Mutations in a minibinder against Immunity protein 22

The target is Immunity protein 22 of a polymorphic toxin system from Sphingobacterium, possibly a single domain of it.

Target sequence: MIYYIYTVIIIQYKHNITFMSWDIVLFNSKQKITDLEEIQEDLLIDTDFFTPIQSYFKRIEVKDNCSTIIGDGFEIDYFVDDKLSSNELLHLYGENAIYEMIKLAKLQGWQIYDSGLDGMIDLNNPSHNGYNRFNEYVDEVLKKSD

Starting minibinder sequence: MNLNLANIDDLEIFAEMAYEIIKETDLISEEEREEILSLLEEAKELFEEYKKSKSGARETAKIAHVMHILKAMFPIVRALFEAARESR

In silico complex, binder last:
Amino acid sequence: MIYYIYTVIIIQYKHNITFMSWDIVLFNSKQKITDLEEIQEDLLIDTDFFTPIQSYFKRIEVKDNCSTIIGDGFEIDYFVDDKLSSNELLHLYGENAIYEMIKLAKLQGWQIYDSGLDGMIDLNNPSHNGYNRFNEYVDEVLKKSD
Amino acid sequence: MNLNLANIDDLEIFAEMAYEIIKETDLISEEEREEILSLLEEAKELFEEYKKSKSGARETAKIAHVMHILKAMFPIVRALFEAARESR
């Protein structure tokens, strides 16, 4: 389904193909997660994701419950609450955002689910992320339609 | 339509609008219609659960994937809405 949607957008909107955000989920678990169906709830670790995020990034703007990380060529939105969790949803804007999140996840021992891949990112192979795969797919579709 | 698609409340508004447009359009097959409407109903349930508190890890990943699909659908749904308005 998702690649059919991409193809329609690419054909109809050739030069304006951008998403509003690219979403990821951070996980903290004793288990190496390779398949979401195999997640063992008792191995998940309740975590304060917000303190390490706030320490890693220099500029964070807050409006209501939404925090926005502002970096060089990227922004990241996330919603702060007062609860520990084994997972945290983030909204990435700009291609540099995923690489910064991969760096942070490696430092913290966190894992990343990429919503565009519908799968986990191999943190030791950062170029294999959903945003990069989407851009490669755009190039392939436009090359064929030439 | 001035929606922030990172905002769950705005995504719910979009999903409700998309449901009505997909239900009525004649530009897709019945199989495609059924698949998309089923996804939009699932999205409504996931968003309601997420807004109440933290979802489990698997549910959060499902929410992220559904949000990605909805965001990708946005330009298509907008085009269908504009086409229907112009046909009046």
């Amino acid at each position: 389904m998702i690649y059919y949607i991409y193809t329609v957008i690419i054909i109809q909107y050739k030069h304006n193909i951008t998403f509003m955000s690219w979403d990821i989920v951070l996980f903290n678990s004793k288990q190496k997660i390779t398949d979401l169906e195999e997640i063992q709830e008792d191995l998940l670790i309740d975590t304060d994701f917000f303190t390490p995020i706030q320490s890693y990034f220099k500029r964070i703007e807050v409006k209501d419950n939404c925090s926005t990380i502002i970096g060089d060529g990227f922004e990241i939105d996330y919603f702060v609450d007062d609860k520990l969790s084994s997972n945290e949803l983030l909204h990435l804007y700009g291609e540099n955002a995923i690489y910064e999140m991969i760096k942070l996840a490696k430092l913290q021992g966190w894992q990343i689910y990429d919503s565009g891949l519908d799968g986990m990112i191999d943190l030791n192979n950062p170029s294999h992320n959903g945003y990069n795969r989407f851009n490669e797919y755009v190039d392939e579709v436009l090359k064929k339609s030439d | 339509m001035n929606l922030n698609l990172a905002n769950i409340d705005d995504l719910e508004i979009f999903a409700e609008m998309a449901y009505e447009i997909i239900k009525e359009t004649d530009l897709i097959s019945e199989e495609e219609r059924e698949e998309i409407l089923s996804l939009l109903e699932e999205a409504k349930e996931l968003f309601e659960e997420y807004k109440k508190s933290k979802s489990g890890a698997r549910e959060t990943a499902k929410i992220a994937h559904v949000m990605h699909i909805l965001k990708a659908m946005f330009p298509i749904v907008r085009a269908l809405f504009e086409a229907a308005r112009e046909s009046r």

All structures and binding outcomes here are a model's predictions, not measurements.

The first variant changes the binder's H to Q at position 68, in helix 3, and A to L at position 79, in helix 4. H68 sits among target I2, Y6, W22, S115 and G116 and hydrogen-bonds to Y6, while A79 grazes target Y13. This variant is predicted to bind less avidly than the starting design, which remains the baseline. No reliable complex emerges, but glutamine may fill the ring's niche poorly.

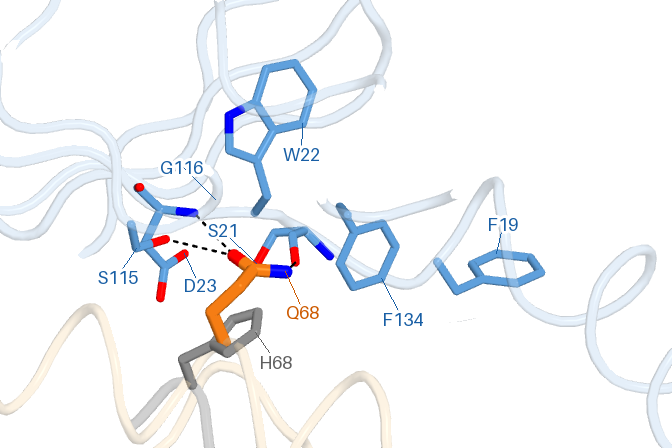
H to Q at position 68, with the old side chain gray, the new one orange and target residues, including W22, S115 and G116, blue. Here and below, any dashes link polar atoms that lie close in one sampled model; the description keeps to bonds found in a majority of the models.

Two helix 3 mutations follow, R to D at position 58 and A to V at position 72. R58 forms a salt bridge with target E37 and a hydrogen bond to the backbone of target L36; A72 brushes target I2, I5, Y6 and I9. The variant's predicted binding is far worse, and its placement is uncertain. Putting a carboxylate beside E37 plausibly turns attraction into repulsion, although the valine may also contribute.

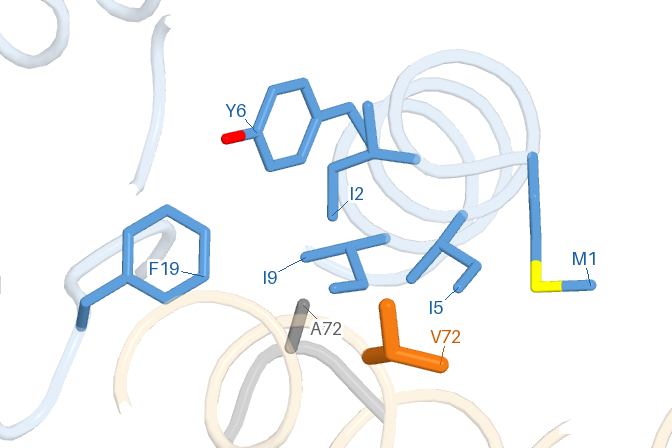
A to V at position 72, laid onto the earlier pose near target I2, I5, Y6 and I9.

Next come I to V at position 28, in a loop, and S to M at position 87, in helix 4. Neither original residue keeps a contact with the target. This mutant is expected to bind more avidly, and it becomes the baseline. Binder V28 just reaches target Y4, M87 has no lasting partner, and binder M67 gains packing against target L89. These small changes do not clearly explain the gain.

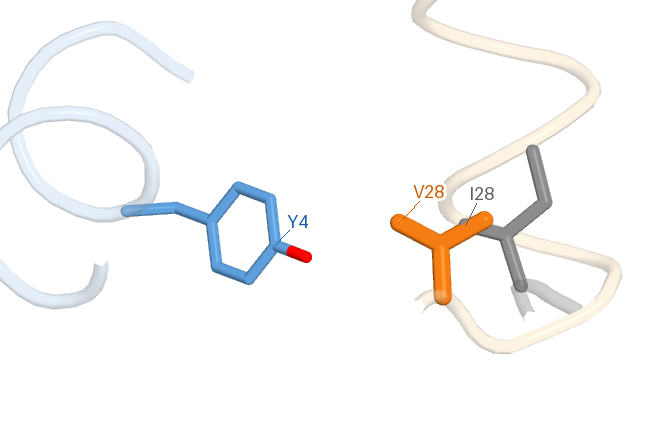
I to V at position 28, beside target Y4.

A triple variant carries E to I at position 32 in helix 2, S to Y at position 55 in a loop, and P to Y at position 75 in helix 4. E32 rests on target Y4, the S55 backbone hydrogen-bonds to target N87, and P75 meets target Y13 through both packing and a backbone hydrogen bond. The variant is predicted to bind far less avidly than the baseline. The binder shifts, with Y55 against target K83, Y75 against target F134 and V138, and I32 skimming the target's C-terminal end. The new aromatic contacts apparently fail to repay the loss of the earlier fit.

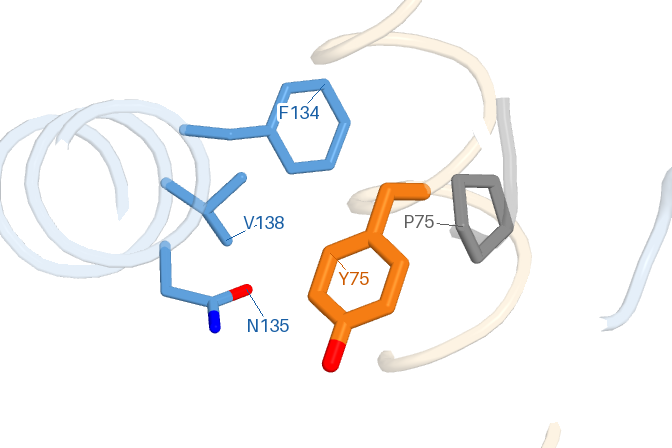
P to Y at position 75, near target F134 and V138, with the old binder laid onto the new pose.

Another variant pairs E to W at position 35, in helix 2, with K to Y at position 54, in a loop. E35 touches target M1, while K54 lies against target S85 and forms salt bridges with target D81 and E88. Its computed binding is much worse. No dependable pose is found, so lost charge pairing and added bulk are only candidate causes.

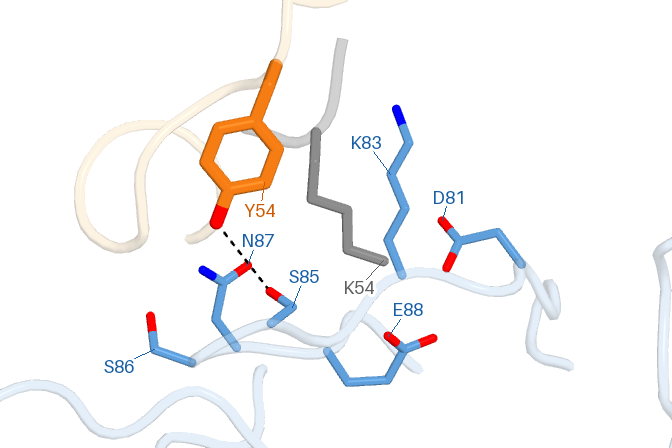
K to Y at position 54, near target D81, S85 and E88.

The next mutations are L to F at position 3, in the N-terminal loop, H to Q at position 65, in helix 3, and P to A at position 75. L3 has no regular partner, H65 hydrogen-bonds to the backbone of target S115 and leans on target D118, and P75 lies against target Y13. The mutant is expected to bind far less avidly than the baseline. In a shifted pose, Q65 hydrogen-bonds to target Y113 and D118, while F3 and A75 only graze target Q12 and Y13, respectively. The histidine and proline rings may provide a fit that new hydrogen bonds cannot replace.

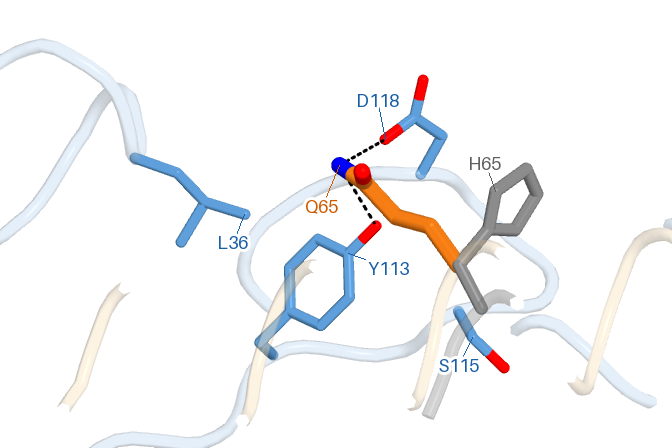
H to Q at position 65, among target L36, Y113, S115 and D118.

A to S at position 6, in the N-terminal loop, is combined with H to G at position 65. A6 lightly touches target F79, H91 and Y93, and H65 engages target S115 and D118. This variant is predicted to bind much less avidly. The binder moves and S6 gains hydrogen bonds to target H91 and Y93, but G65 scarcely reaches S115. Glycine removes the side chain and tends to loosen a helix, either of which could outweigh the added bonds.

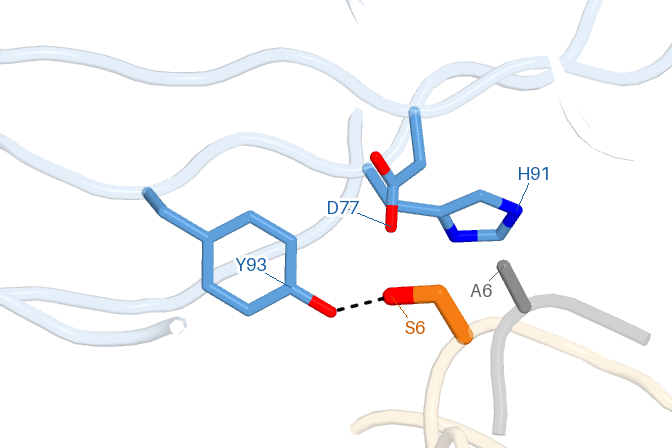
A to S at position 6, near target D77, H91 and Y93.

The following variant has E to F at position 32 and P to W at position 75, replacing the residues that rest on target Y4 and Y13. As modelled, it binds far worse and has no well-defined pose. Tryptophan may be too large for the place that the compact proline occupies, though its effect cannot be separated from that of the phenylalanine.

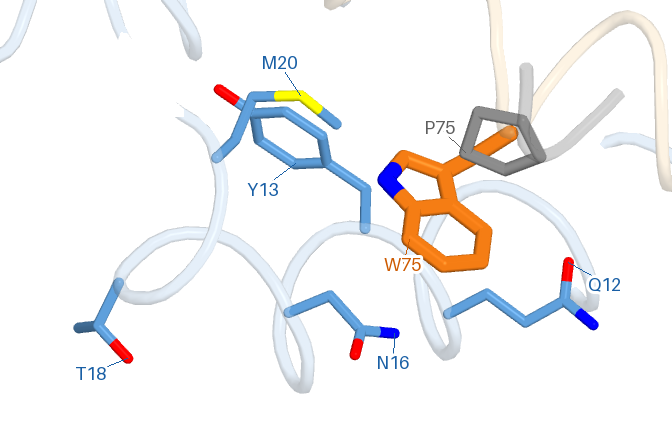
P to W at position 75, near target Y13, N16 and M20.

Within helix 3, H to F at position 65 accompanies A to R at position 72. In the baseline, H65 bonds to target S115 and A72 nestles against target Y6 and F19. The mutant is expected to bind far less avidly. F65 still touches target D118 but lacks the hydrogen bond, while R72 bonds to the backbone of target S21 and lies along target F134. An aromatic ring alone may be insufficient at position 65, or a charge may be costly in the largely nonpolar surroundings of position 72.

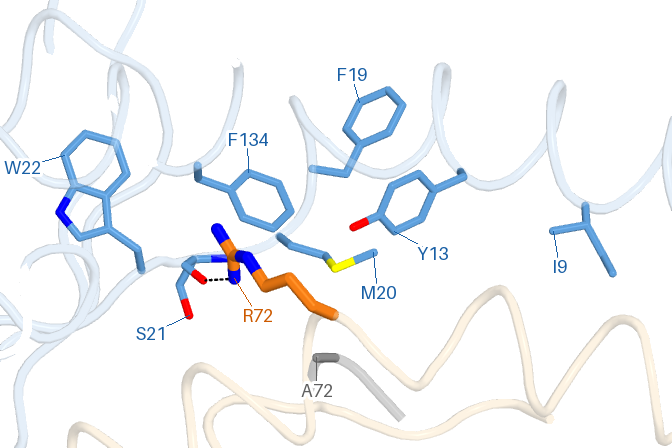
A to R at position 72, near target F19, S21 and F134.

A further variant combines A to I at position 6, E to I at position 35 and P to A at position 75. A6 brushes the target strands around H91, while E35 and P75 contact target M1 and Y13. It is predicted to bind far less avidly than the baseline. The pose changes, and neither isoleucine finds a steady partner. A75 fits against target Y13, N16 and I17, with a backbone hydrogen bond to N16, but binder K54 loses its bridge to target D81. These mixed changes point to no single cause.

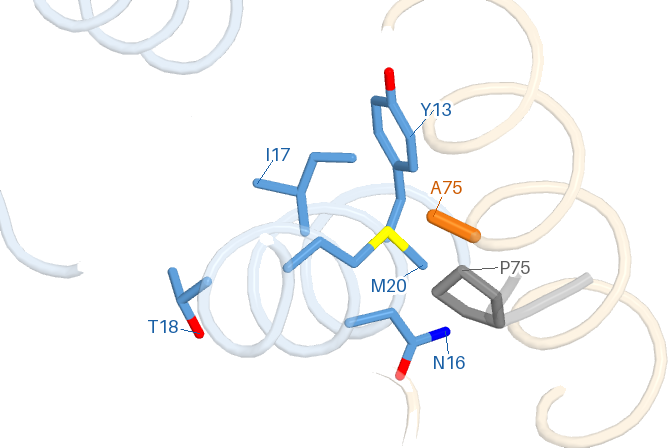
P to A at position 75, beside target Y13, N16 and I17.

T to S at position 60, in helix 3, comes with H to E at position 68 and P to M at position 75. T60 contacts target V25 and N87 and hydrogen-bonds to the latter, H68 fills the niche by target W22, and P75 meets target Y13. The variant's predicted binding is much worse, with no trustworthy pose. One possible reason is that glutamate brings a negative charge near target D23; serine also gives up a methyl group near V25.

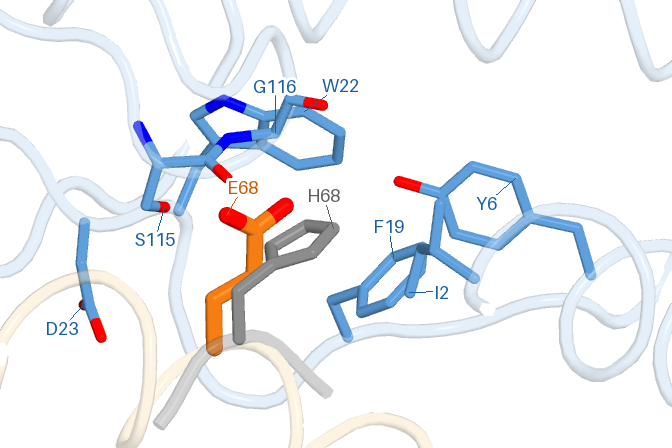
H to E at position 68, laid onto the earlier pose near target Y6, W22 and D23.

Both interface histidines then change together, H to S at position 65 and H to F at position 68. They hydrogen-bond to target S115 and Y6, respectively. This mutant is expected to bind far less avidly than the baseline. Its contacts cannot be assigned, but the result suggests that histidine's union of a flat ring and polar nitrogens matters at one or both sites.

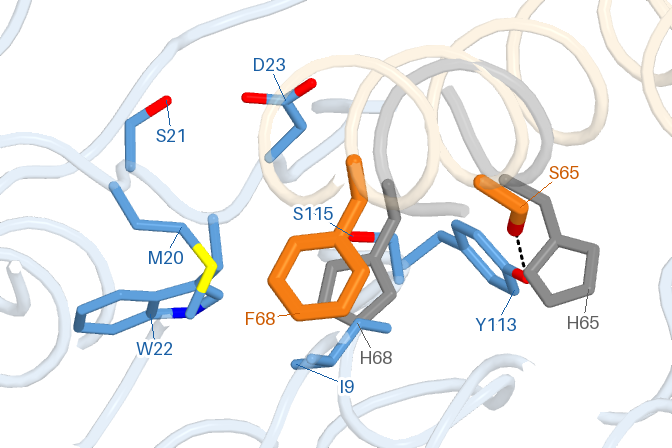
H to F at position 68 and H to S at position 65, near target W22, Y113 and S115.

The next variant has L to F at position 27 in a loop, E to R at position 35, and K to Q at position 71 in helix 3. L27 grazes target Y4, E35 touches target M1, and K71 hydrogen-bonds to target S21 while pairing with target D23. It is predicted to bind much less avidly, and its position on the target is unresolved. Neutral glutamine cannot keep the salt bridge, which may account for part of the loss.

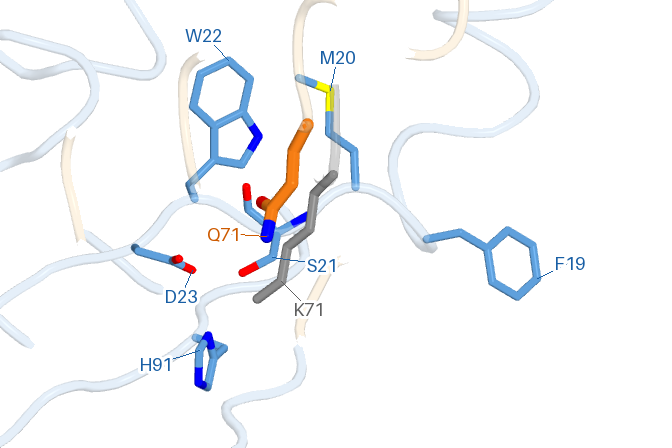
K to Q at position 71, near target S21 and D23.

V to I at position 28 restores the starting residue, alongside S to E at position 38, in helix 2, and T to V at position 60. V28 brushes target Y4, S38 has no steady partner, and T60 contacts target V25 and N87. The variant's computed binding is far better, and it becomes the baseline. I28 and E38 make no lasting contacts, while V60 keeps the packing on V25 without the hydrogen bond to N87. The binder resettles, bringing its N4 against target N65, C66 and F79. Valine has threonine's shape without the hydroxyl and may suit the nonpolar V25 better, although no variant isolates it. Binder E32, E35 and K54 lose their contacts with target Y4, M1 and D81, so these appear dispensable in the new pose.

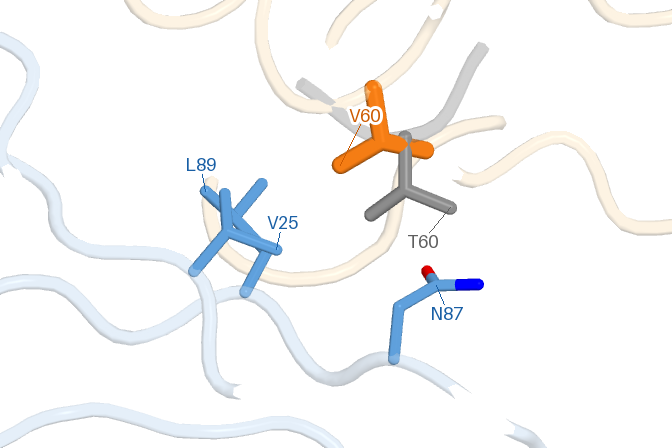
T to V at position 60, near target V25, N87 and L89.

On this baseline, A to N at position 6 is paired with H to G at position 65. A6 now rests on target Y78 and bonds through its backbone to target H91, while H65 still engages target S115 and D118. The mutant is expected to bind less avidly. Binder N6 hydrogen-bonds to target D77, H91 and Y93, but the pose shifts, binder N4 loses target N65 and C66, and G65 hardly touches S115. Again, extra bonds at position 6 seem not to compensate for the missing histidine.

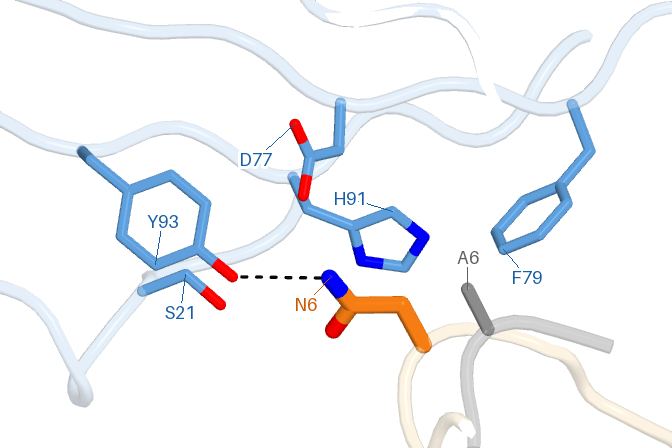
A to N at position 6, near target D77, H91 and Y93, with the old binder laid onto the new pose.

Another variant carries L to K at position 5 in the N-terminal loop, K to L at position 71, and L to K at position 80 in helix 4. L5 packs and bonds with target H91, K71 engages target M20, S21 and D23, and L80 touches target I9. It is predicted to bind far less avidly than the baseline. In an altered pose, K5 lies against target C66 and F79, binder N4 loses its hold there, and K80 has no stable partner. L71 retains only M20, consistent with a need for lysine's charged tip beside S21 and D23.

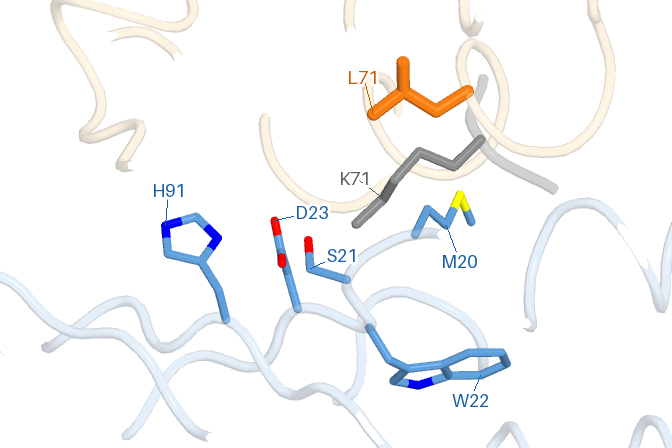
K to L at position 71, near target M20, S21 and D23.

L to F at position 40, in helix 2, joins A to L at position 72 and E to F at position 82, in helix 4. L40 makes no steady contact, A72 now touches target M20, and E82 skims target Q12, F19 and Y93. The variant's predicted binding is better, and all three mutations enter the baseline. Neither phenylalanine holds a target contact, but L72 packs against target M20 and F134 and makes a backbone hydrogen bond to target Y13. Leucine plausibly fills this nonpolar patch more fully than alanine, without arginine's charge, though the phenylalanines could help indirectly.

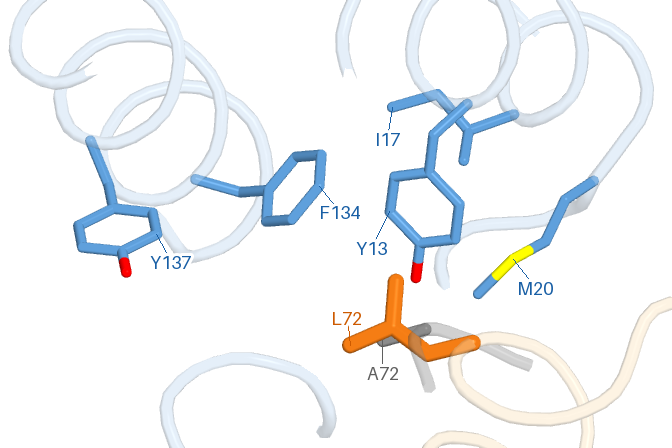
A to L at position 72, among target Y13, M20 and F134.

N to T at position 4 is tried with R to Y at position 58 and R to Q at position 88, the binder's C-terminus. N4 hydrogen-bonds to the target backbone at N65 and Y78, R58 pairs with target E37, and R88 pairs with target D77; N4 and R88 also touch target C66. The mutant is expected to bind far less avidly, so the baseline stands. No reliable pose is obtained, but the removal of two salt-bridging arginines is a reasonable explanation.

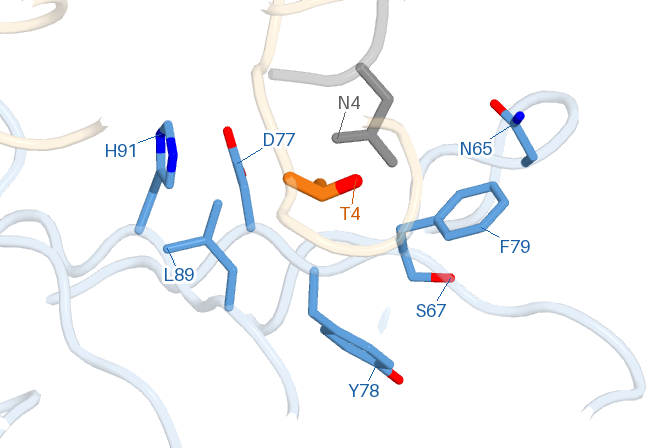
N to T at position 4, laid onto the earlier pose near target N65, Y78 and F79.

The best design therefore carries S to E at position 38, L to F at position 40, T to V at position 60, A to L at position 72, E to F at position 82 and S to M at position 87. It is predicted to bind far better than the starting design, with a confidently modelled interface.

Final sequence: MNLNLANIDDLEIFAEMAYEIIKETDLISEEEREEILELFEEAKELFEEYKKSKSGAREVAKIAHVMHILKLMFPIVRALFFAAREMR

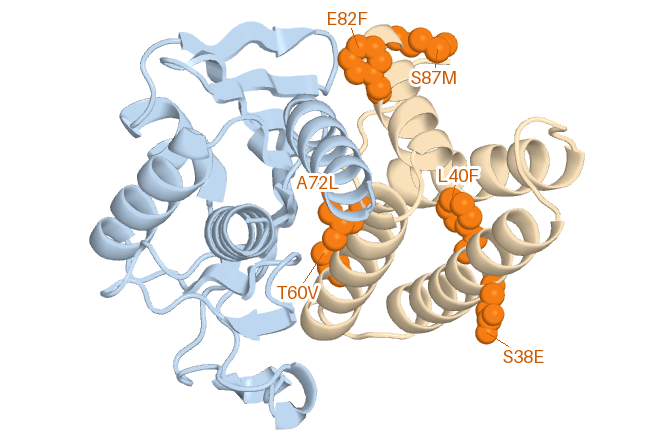
The final complex, with the target pale blue, the binder pale orange and the side chains that differ from the start as orange spheres.

The predictions favor an interface built on binder helix 3. Along it, they favor arginine at position 58 and lysine at 62 facing target E37, lysine at 71 facing target S21 and D23, and histidines at 65 and 68 around target S115. Nonpolar side chains fill the spaces between: alanines at 57 and 61, valine at 60 against target V25, and leucine at 72 against target M20 and F134. A second patch uses the binder's ends, with N4 and the L5 backbone hydrogen-bonding to the target, and R85 and R88 pairing with target D77.

The changes to avoid are removing the positive charge at binder position 58 or 71, replacing either histidine, and placing an acid beside target E37 or D23. Proline at 75 is also worth keeping: it has no steady contact in the final complex, yet every variant that replaces it is predicted to bind far worse. Because the mutations always come in groups, each preference is an inference, but together the predictions favor preserving the polar anchors of helix 3 and improving the nonpolar fit around them.